# Minibinder swaps against a Trichinellida PLAT domain-containing protein

The target was a PLAT domain-containing protein from Trichinellida.

Target sequence: MLTDYLITVKTGDQLGAGTDSNVYLKIIGDDFESEEWQLKNSKHHRNKFERGRTDQFVFAQRKCCGKLRRISVRHDNSGICSSWYLEYVEVSDITLQTTFRFPCHRWIGSGLFHILPNWVTLTCTEETIGPTKIDQSI

Starting binder sequence: MSFEELEEKSRLKAVERDGFLYVILEPFEGVDKTEFLAVILELARKSPDGQAVVIRKEEYEARYQ

Predicted complex (target, then binder):
């Protein structure tokens, strides 16, 4: 069974929160664990994921994972500013009209003041049923 | 429905640049956001890899000035 996914990624507003690394997402549900999807983004100034920004990505025609439990987020430590402060990821299953929230609130990768893994596994803490939301700052 | 017809109906712009498909959201009032999503999905499906970056017009322009 196929569905469409909207991925919403919020980078923290702290100094240095953004990253120029390549970022990859895997979603894990009751029915299926996806392969890694690259969240392909171009640079803005110096970073692919800029501090304080919400980035959105659509992945059409993907195998449905069912009710999402966890996600795996990693980056490849490429670029000079590889450390990334991730606030949260939301994954919306558009066919199911359900949005799954995955809080992070921590640094991923190594920076000037910390040495941390370049990956994290996040647990879904909230499901919201309803129409999928696109960026509303229009 | 063709790519061009979808863009006209929804007042969205689809741009392929640097290997990415961007769906650029133009600001205007009175747009049904449910129809936005349907058009964005259709545009993404026409992409070879089924992916799209959804971005506000202002941010896209800042990125590619």
């Amino acid at each position: 069974m196929l569905t469409d996914y909207l991925i919403t990624v919020k980078t923290g507003d702290q100094l240095g929160a953004g990253t120029d690394s390549n970022v990859y997402l895997k979603i894990i549900g009751d029915d299926f664990e996806s392969e890694e999807w690259q969240l392909k983004n171009s640079k803005h100034h110096r970073n692919k994921f800029e501090r304080g920004r919400t980035d959105q990505f659509v992945f059409a025609q993907r195998k449905c994972c069912g009710k999402l439990r966890r996600i795996s987020v990693r980056h490849d430590n490429s670029g000079i500013c590889s450390s990334w402060y991730l606030e949260y990821v939301e994954v919306s299953d558009i066919t199911l009209q359900t949005t799954f929230r995955f809080p992070c609130h921590r640094w991923i990768g190594s920076g000037l003041f910390h040495i941390l893994p370049n990956w994290v596994t996040l647990t879904c803490t909230e499901e919201t049923i309803g129409p999928t939301k696109i960026d509303q700052s229009i | 429905m063709s790519f061009e017809e979808l863009e006209e109906k929804s007042r969205l712009k689809a741009v392929e640049r640097d290997g990415f498909l961007y769906v650029i959201l133009e600001p205007f009032e009175g747009v049904d956001k449910t129809e936005f999503l349907a058009v964005i999905l259709e545009l993404a499906r026409k992409s070879p890899d089924g992916q799209a970056v959804v971005i506000r017009k202002e941010e896209y322009e800042a990125r590619y000035q």

All structures and outcomes below were predicted computationally, and none was checked by experiment.

## Round 1: R63S

In helix 3, binder R63 hydrogen-bonded to target N41 and formed a salt bridge with D55, close to the like-charged R53. With serine there, predicted affinity held about level, so the starting design remained the running best. S63 packed against target H45, while binder L37 and D49 lost contact with target I94 and K40, respectively. Relief from charge repulsion may have offset the losses.

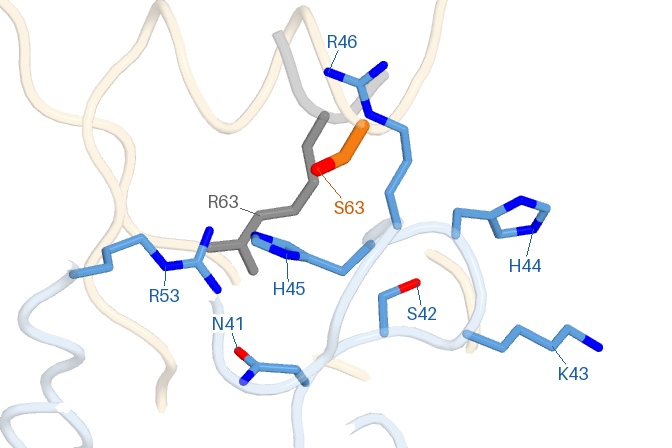
R63S, with the old side chain in gray, the new one in orange, and target residues including N41, H45 and R53 in blue. Here and below, any dashes link polar atoms that lie close in one sampled model; the description keeps to bonds found in a majority of the models.

## Round 2: G50S

Binder G50, in the loop before strand 3, made a backbone hydrogen bond with target A60. The serine variant ranked lower and was dropped. It could not be placed reliably on the target. Glycine tolerates backbone angles that strain other residues, and this loop may need them.

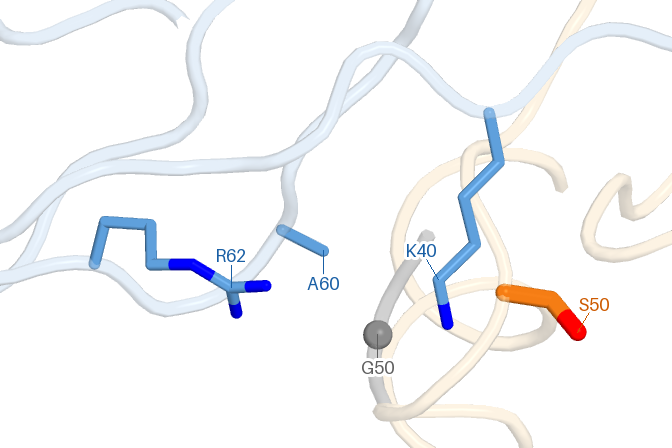
G50S laid onto the earlier design's pose, with target K40, A60 and R62.

## Round 3: R45K

From helix 2, binder R45 formed a salt bridge with target D4 and leaned on Q61. Lysine ranked about the same and was not kept. K45 lacked the bridge but packed against target A60 and Q61, and binder V54 gained packing on target Q56, suggesting that the bridge was replaceable.

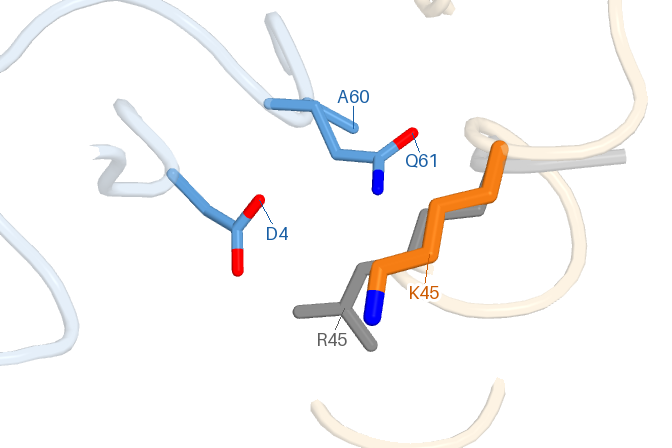
R45K beside target D4, A60 and Q61.

## Round 4: G50Q

Glutamine took the place of binder G50, the backbone partner of target A60. Predicted affinity fell sharply, and glycine stayed. No dependable bound structure emerged; as with serine, a side chain may have strained or crowded the loop.

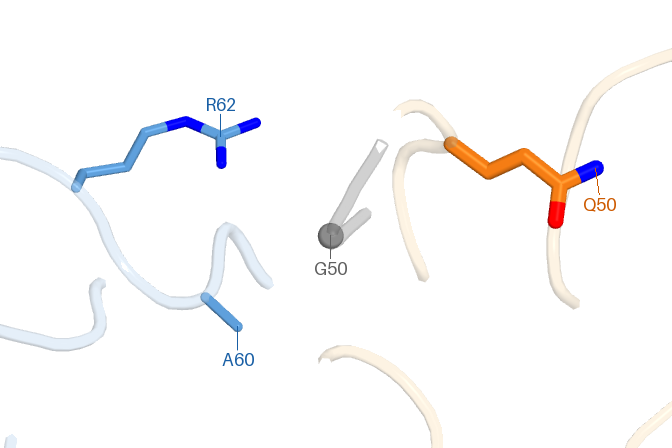
G50Q overlaid on the earlier design's pose, near target A60 and R62.

## Round 5: V53L

Binder V53, on strand 3, rested against target F57. The leucine variant was superior by the score and became the running best. L53 kept that contact and also reached target N41, so the longer hydrophobic side chain probably filled the space more completely.

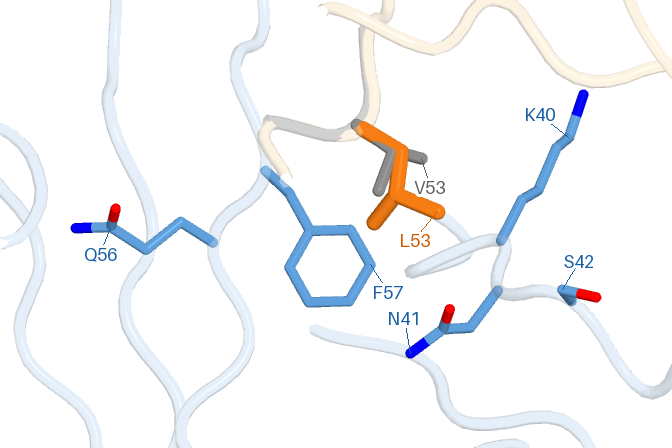
V53L among target K40, N41, S42, Q56 and F57.

## Round 6: D18S

Binder loop residue D18 only grazed target H44. Swapping it for serine sent the design far down the ranking, and aspartate was retained. The variant's placement was uncertain, and so faint a contact did not explain the drop. Aspartate might help shape the binder's own turn.

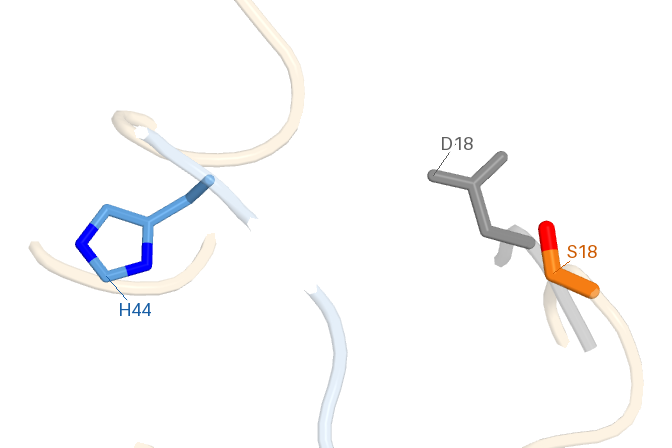
D18S next to target H44.

## Round 7: A62R

On helix 3, binder A62 had minimal contact with target H45. Arginine left predicted affinity essentially unchanged and was not adopted. R62 formed a salt bridge with target E50 but sat near the positive R53. Binder D32 and K33 gained contacts while Y22 and I40 lost some, so gains and costs may have cancelled.

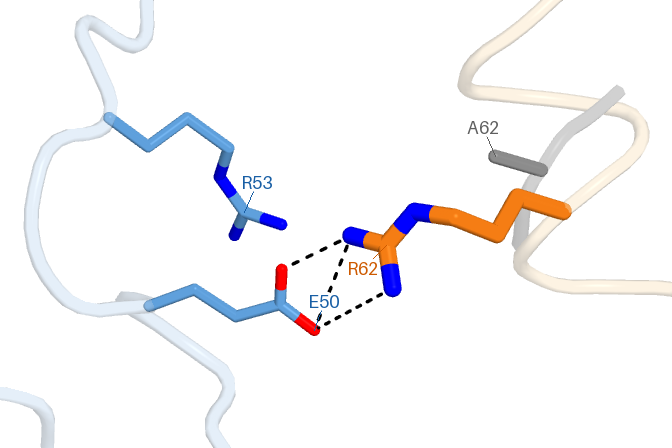
A62R with target E50 and R53.

## Round 8: L37F

Binder L37, in helix 2, lay against target I94, T132 and I134. Phenylalanine roughly tied with the running best, which kept its leucine. F37 touched the same residues, and binder V54 gained contact with target I134. The patch seemed to accept either hydrophobic side chain without rewarding extra bulk.

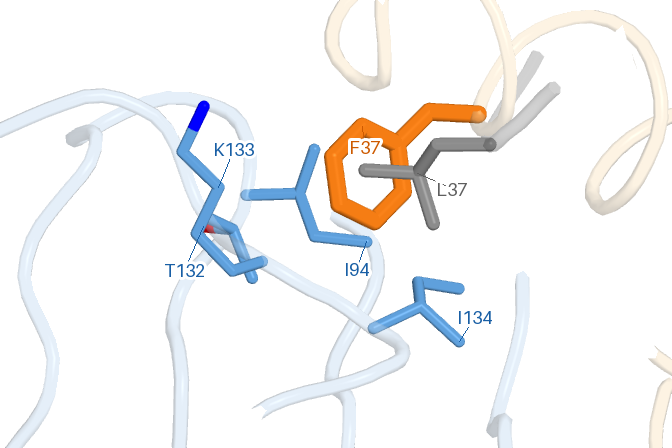
L37F against target I94, T132, K133 and I134.

## Round 9: G50W

This swap put tryptophan at binder G50, whose backbone bonded to that of target A60. The variant was far inferior by the score and was discarded. Its binding arrangement was unresolved. Small, medium and large replacements had all ranked lower, consistent with a need for glycine's flexibility or small size.

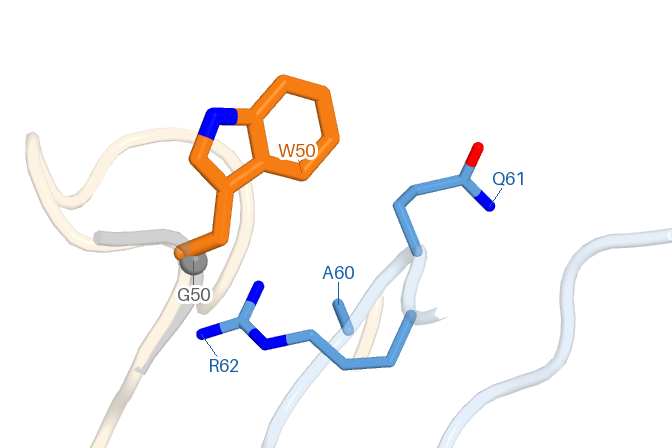
G50W near target A60, Q61 and R62.

## Round 10: Y64N

In the running best, binder Y64 on helix 3 packed against target H44. Asparagine ranked lower, so tyrosine stayed. N64 held no lasting target contact, although binder Q51 picked up contacts with target K40. The short amide probably could not replace the ring's reach and packing surface.

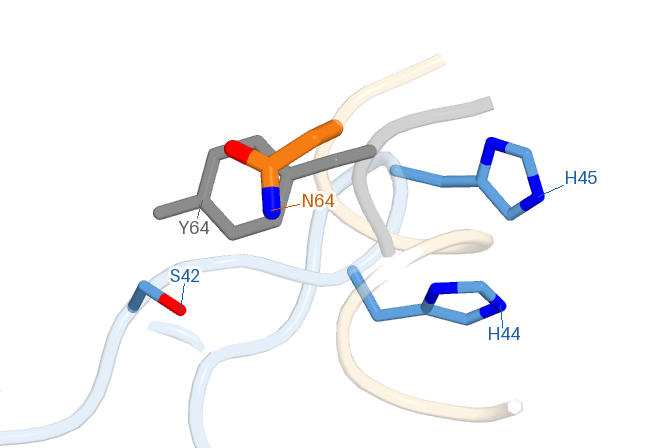
Y64N with target S42, H44 and H45.

## Round 11: A52L

Binder A52, on strand 3, paired with target V58 through a backbone hydrogen bond. Predicted affinity fell with leucine, and the swap was set aside. There was no trustworthy pose to inspect, but a bulkier side chain may have hindered the close approach that strand pairing requires.

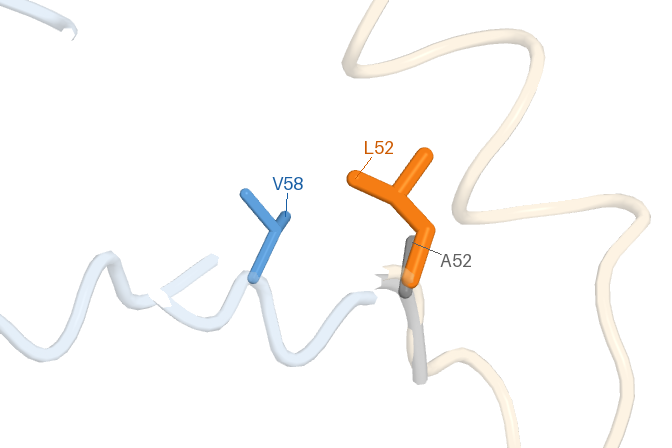
A52L beside target V58.

## Round 12: E59I

Binder E59, in helix 3, packed against target R53 and formed a salt bridge with it. Isoleucine proved inferior by the score and was not carried forward. The complex could not be modelled with confidence. A likely cost was the loss of the negative charge that complemented the arginine.

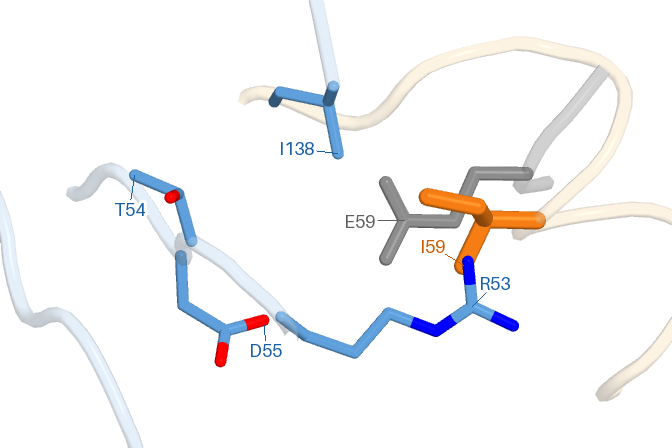
E59I with target R53, T54, D55 and I138.

## Round 13: L25Y

On strand 2, binder L25 just brushed target I134. Predicted affinity rose with tyrosine, which joined V53L in the running best. Y25 packed against target I134, as did binder F36, and binder Q51 gained hydrogen bonds to the backbone of target Q38 and K40. The larger ring may have closed a gap and helped seat the wider interface.

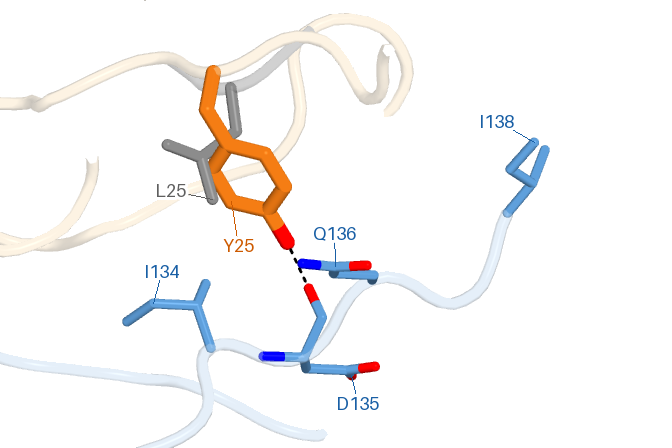
L25Y near target I134, D135, Q136 and I138.

## Round 14: F36R

Binder F36, in helix 2, now lay against target I134. The arginine variant ranked far higher and became the running best. R36 made only glancing contact with target D135, so direct contacts did not account for so large a gain. Longer-range attraction to that aspartate was one possible contributor.

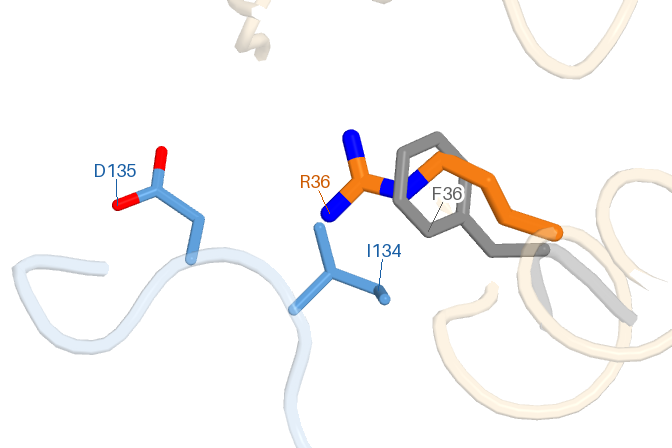
F36R beside target I134 and D135.

## Round 15: L41K

From helix 2, binder L41 packed against target D4, V58 and I94. Lysine lowered predicted affinity, and leucine was kept. K41 formed a salt bridge with target D4 but left V58 and I94. Binder I40 and V54 also lost hydrophobic contacts, though binder A44 reached target V58. The new charge pair apparently did not repay the lost nonpolar packing.

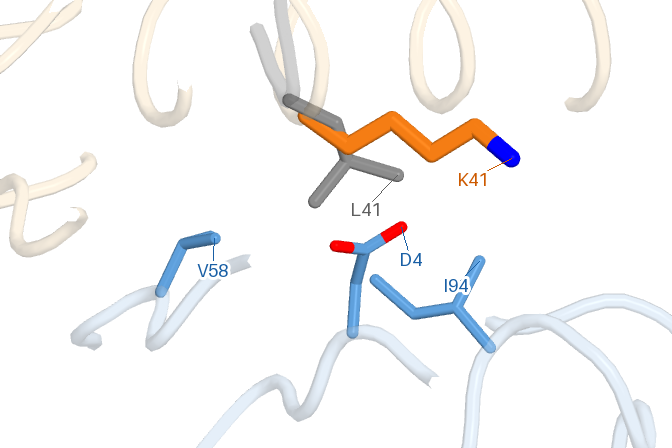
L41K with target D4, V58 and I94.

## Round 16: Q51K

Binder Q51, on strand 3, hydrogen-bonded to the backbone of target Q38 and K40 and packed against K40 and F59. With lysine the design ranked far lower, leaving the running best unchanged. K51 kept only target F59. Binder L37, I40 and L41 lost some packing, while A44 and R45 gained contacts. Lysine cannot both donate and accept hydrogen bonds as glutamine's amide does, and it may also have been repelled by target K40.

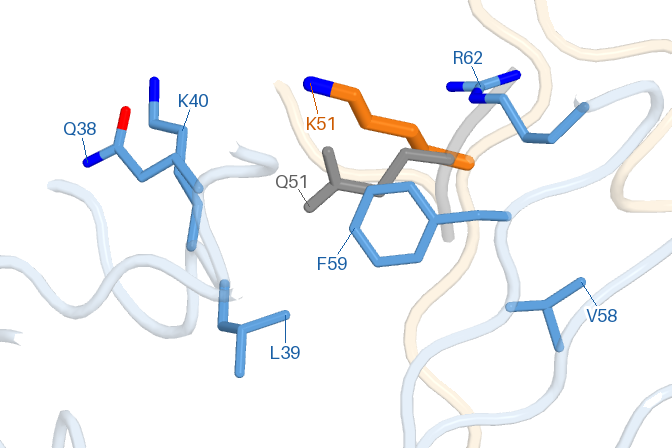
Q51K among target residues including Q38, K40 and F59.

## The design with V53L, L25Y and F36R

The best design overall carried V53L, L25Y and F36R. It ranked far higher than the start, and its interface was predicted with confidence.

Final binder sequence: MSFEELEEKSRLKAVERDGFLYVIYEPFEGVDKTERLAVILELARKSPDGQALVIRKEEYEARYQ

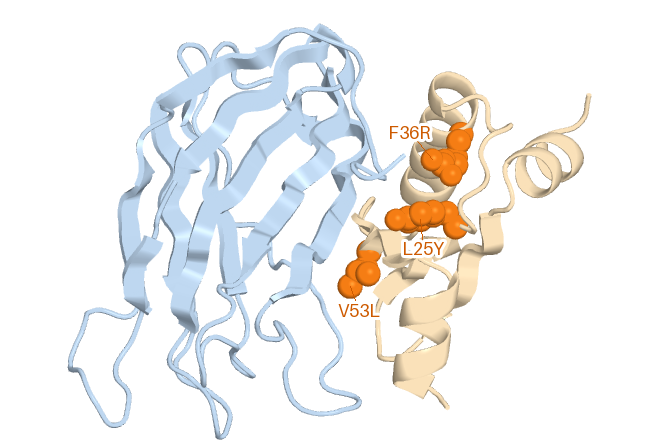
The whole final complex, with the target in pale blue, the binder in pale orange and side chains that differ from the start as orange spheres.

## What the predictions favored

The modelled interface centered on backbone pairing of binder G50, A52 and V54 with target A60, V58 and Q56. Along this stretch of the binder, the predictions favored glycine at 50, glutamine at 51 to bond with the target backbone, a small residue at 52, and leucine over valine at 53.

Hydrophobic binder residues L37, I40 and L41 covered the patch formed by target V58, I94 and I134. Nearby, the preferred binder residues were tyrosine at 25, against target I134, and arginine at 36, despite its scant contact. On helix 3, an acid at 59 suited target R53, and an aromatic ring at 64 suited target H44.

Binder positions 37, 45, 62 and 63 tolerated the swaps tried, without clear gain. The predictions weighed against adding a side chain at 50, bulk at 52 or lysine at 41 or 51, and against removing the acids at 18 and 59 or the ring at 64.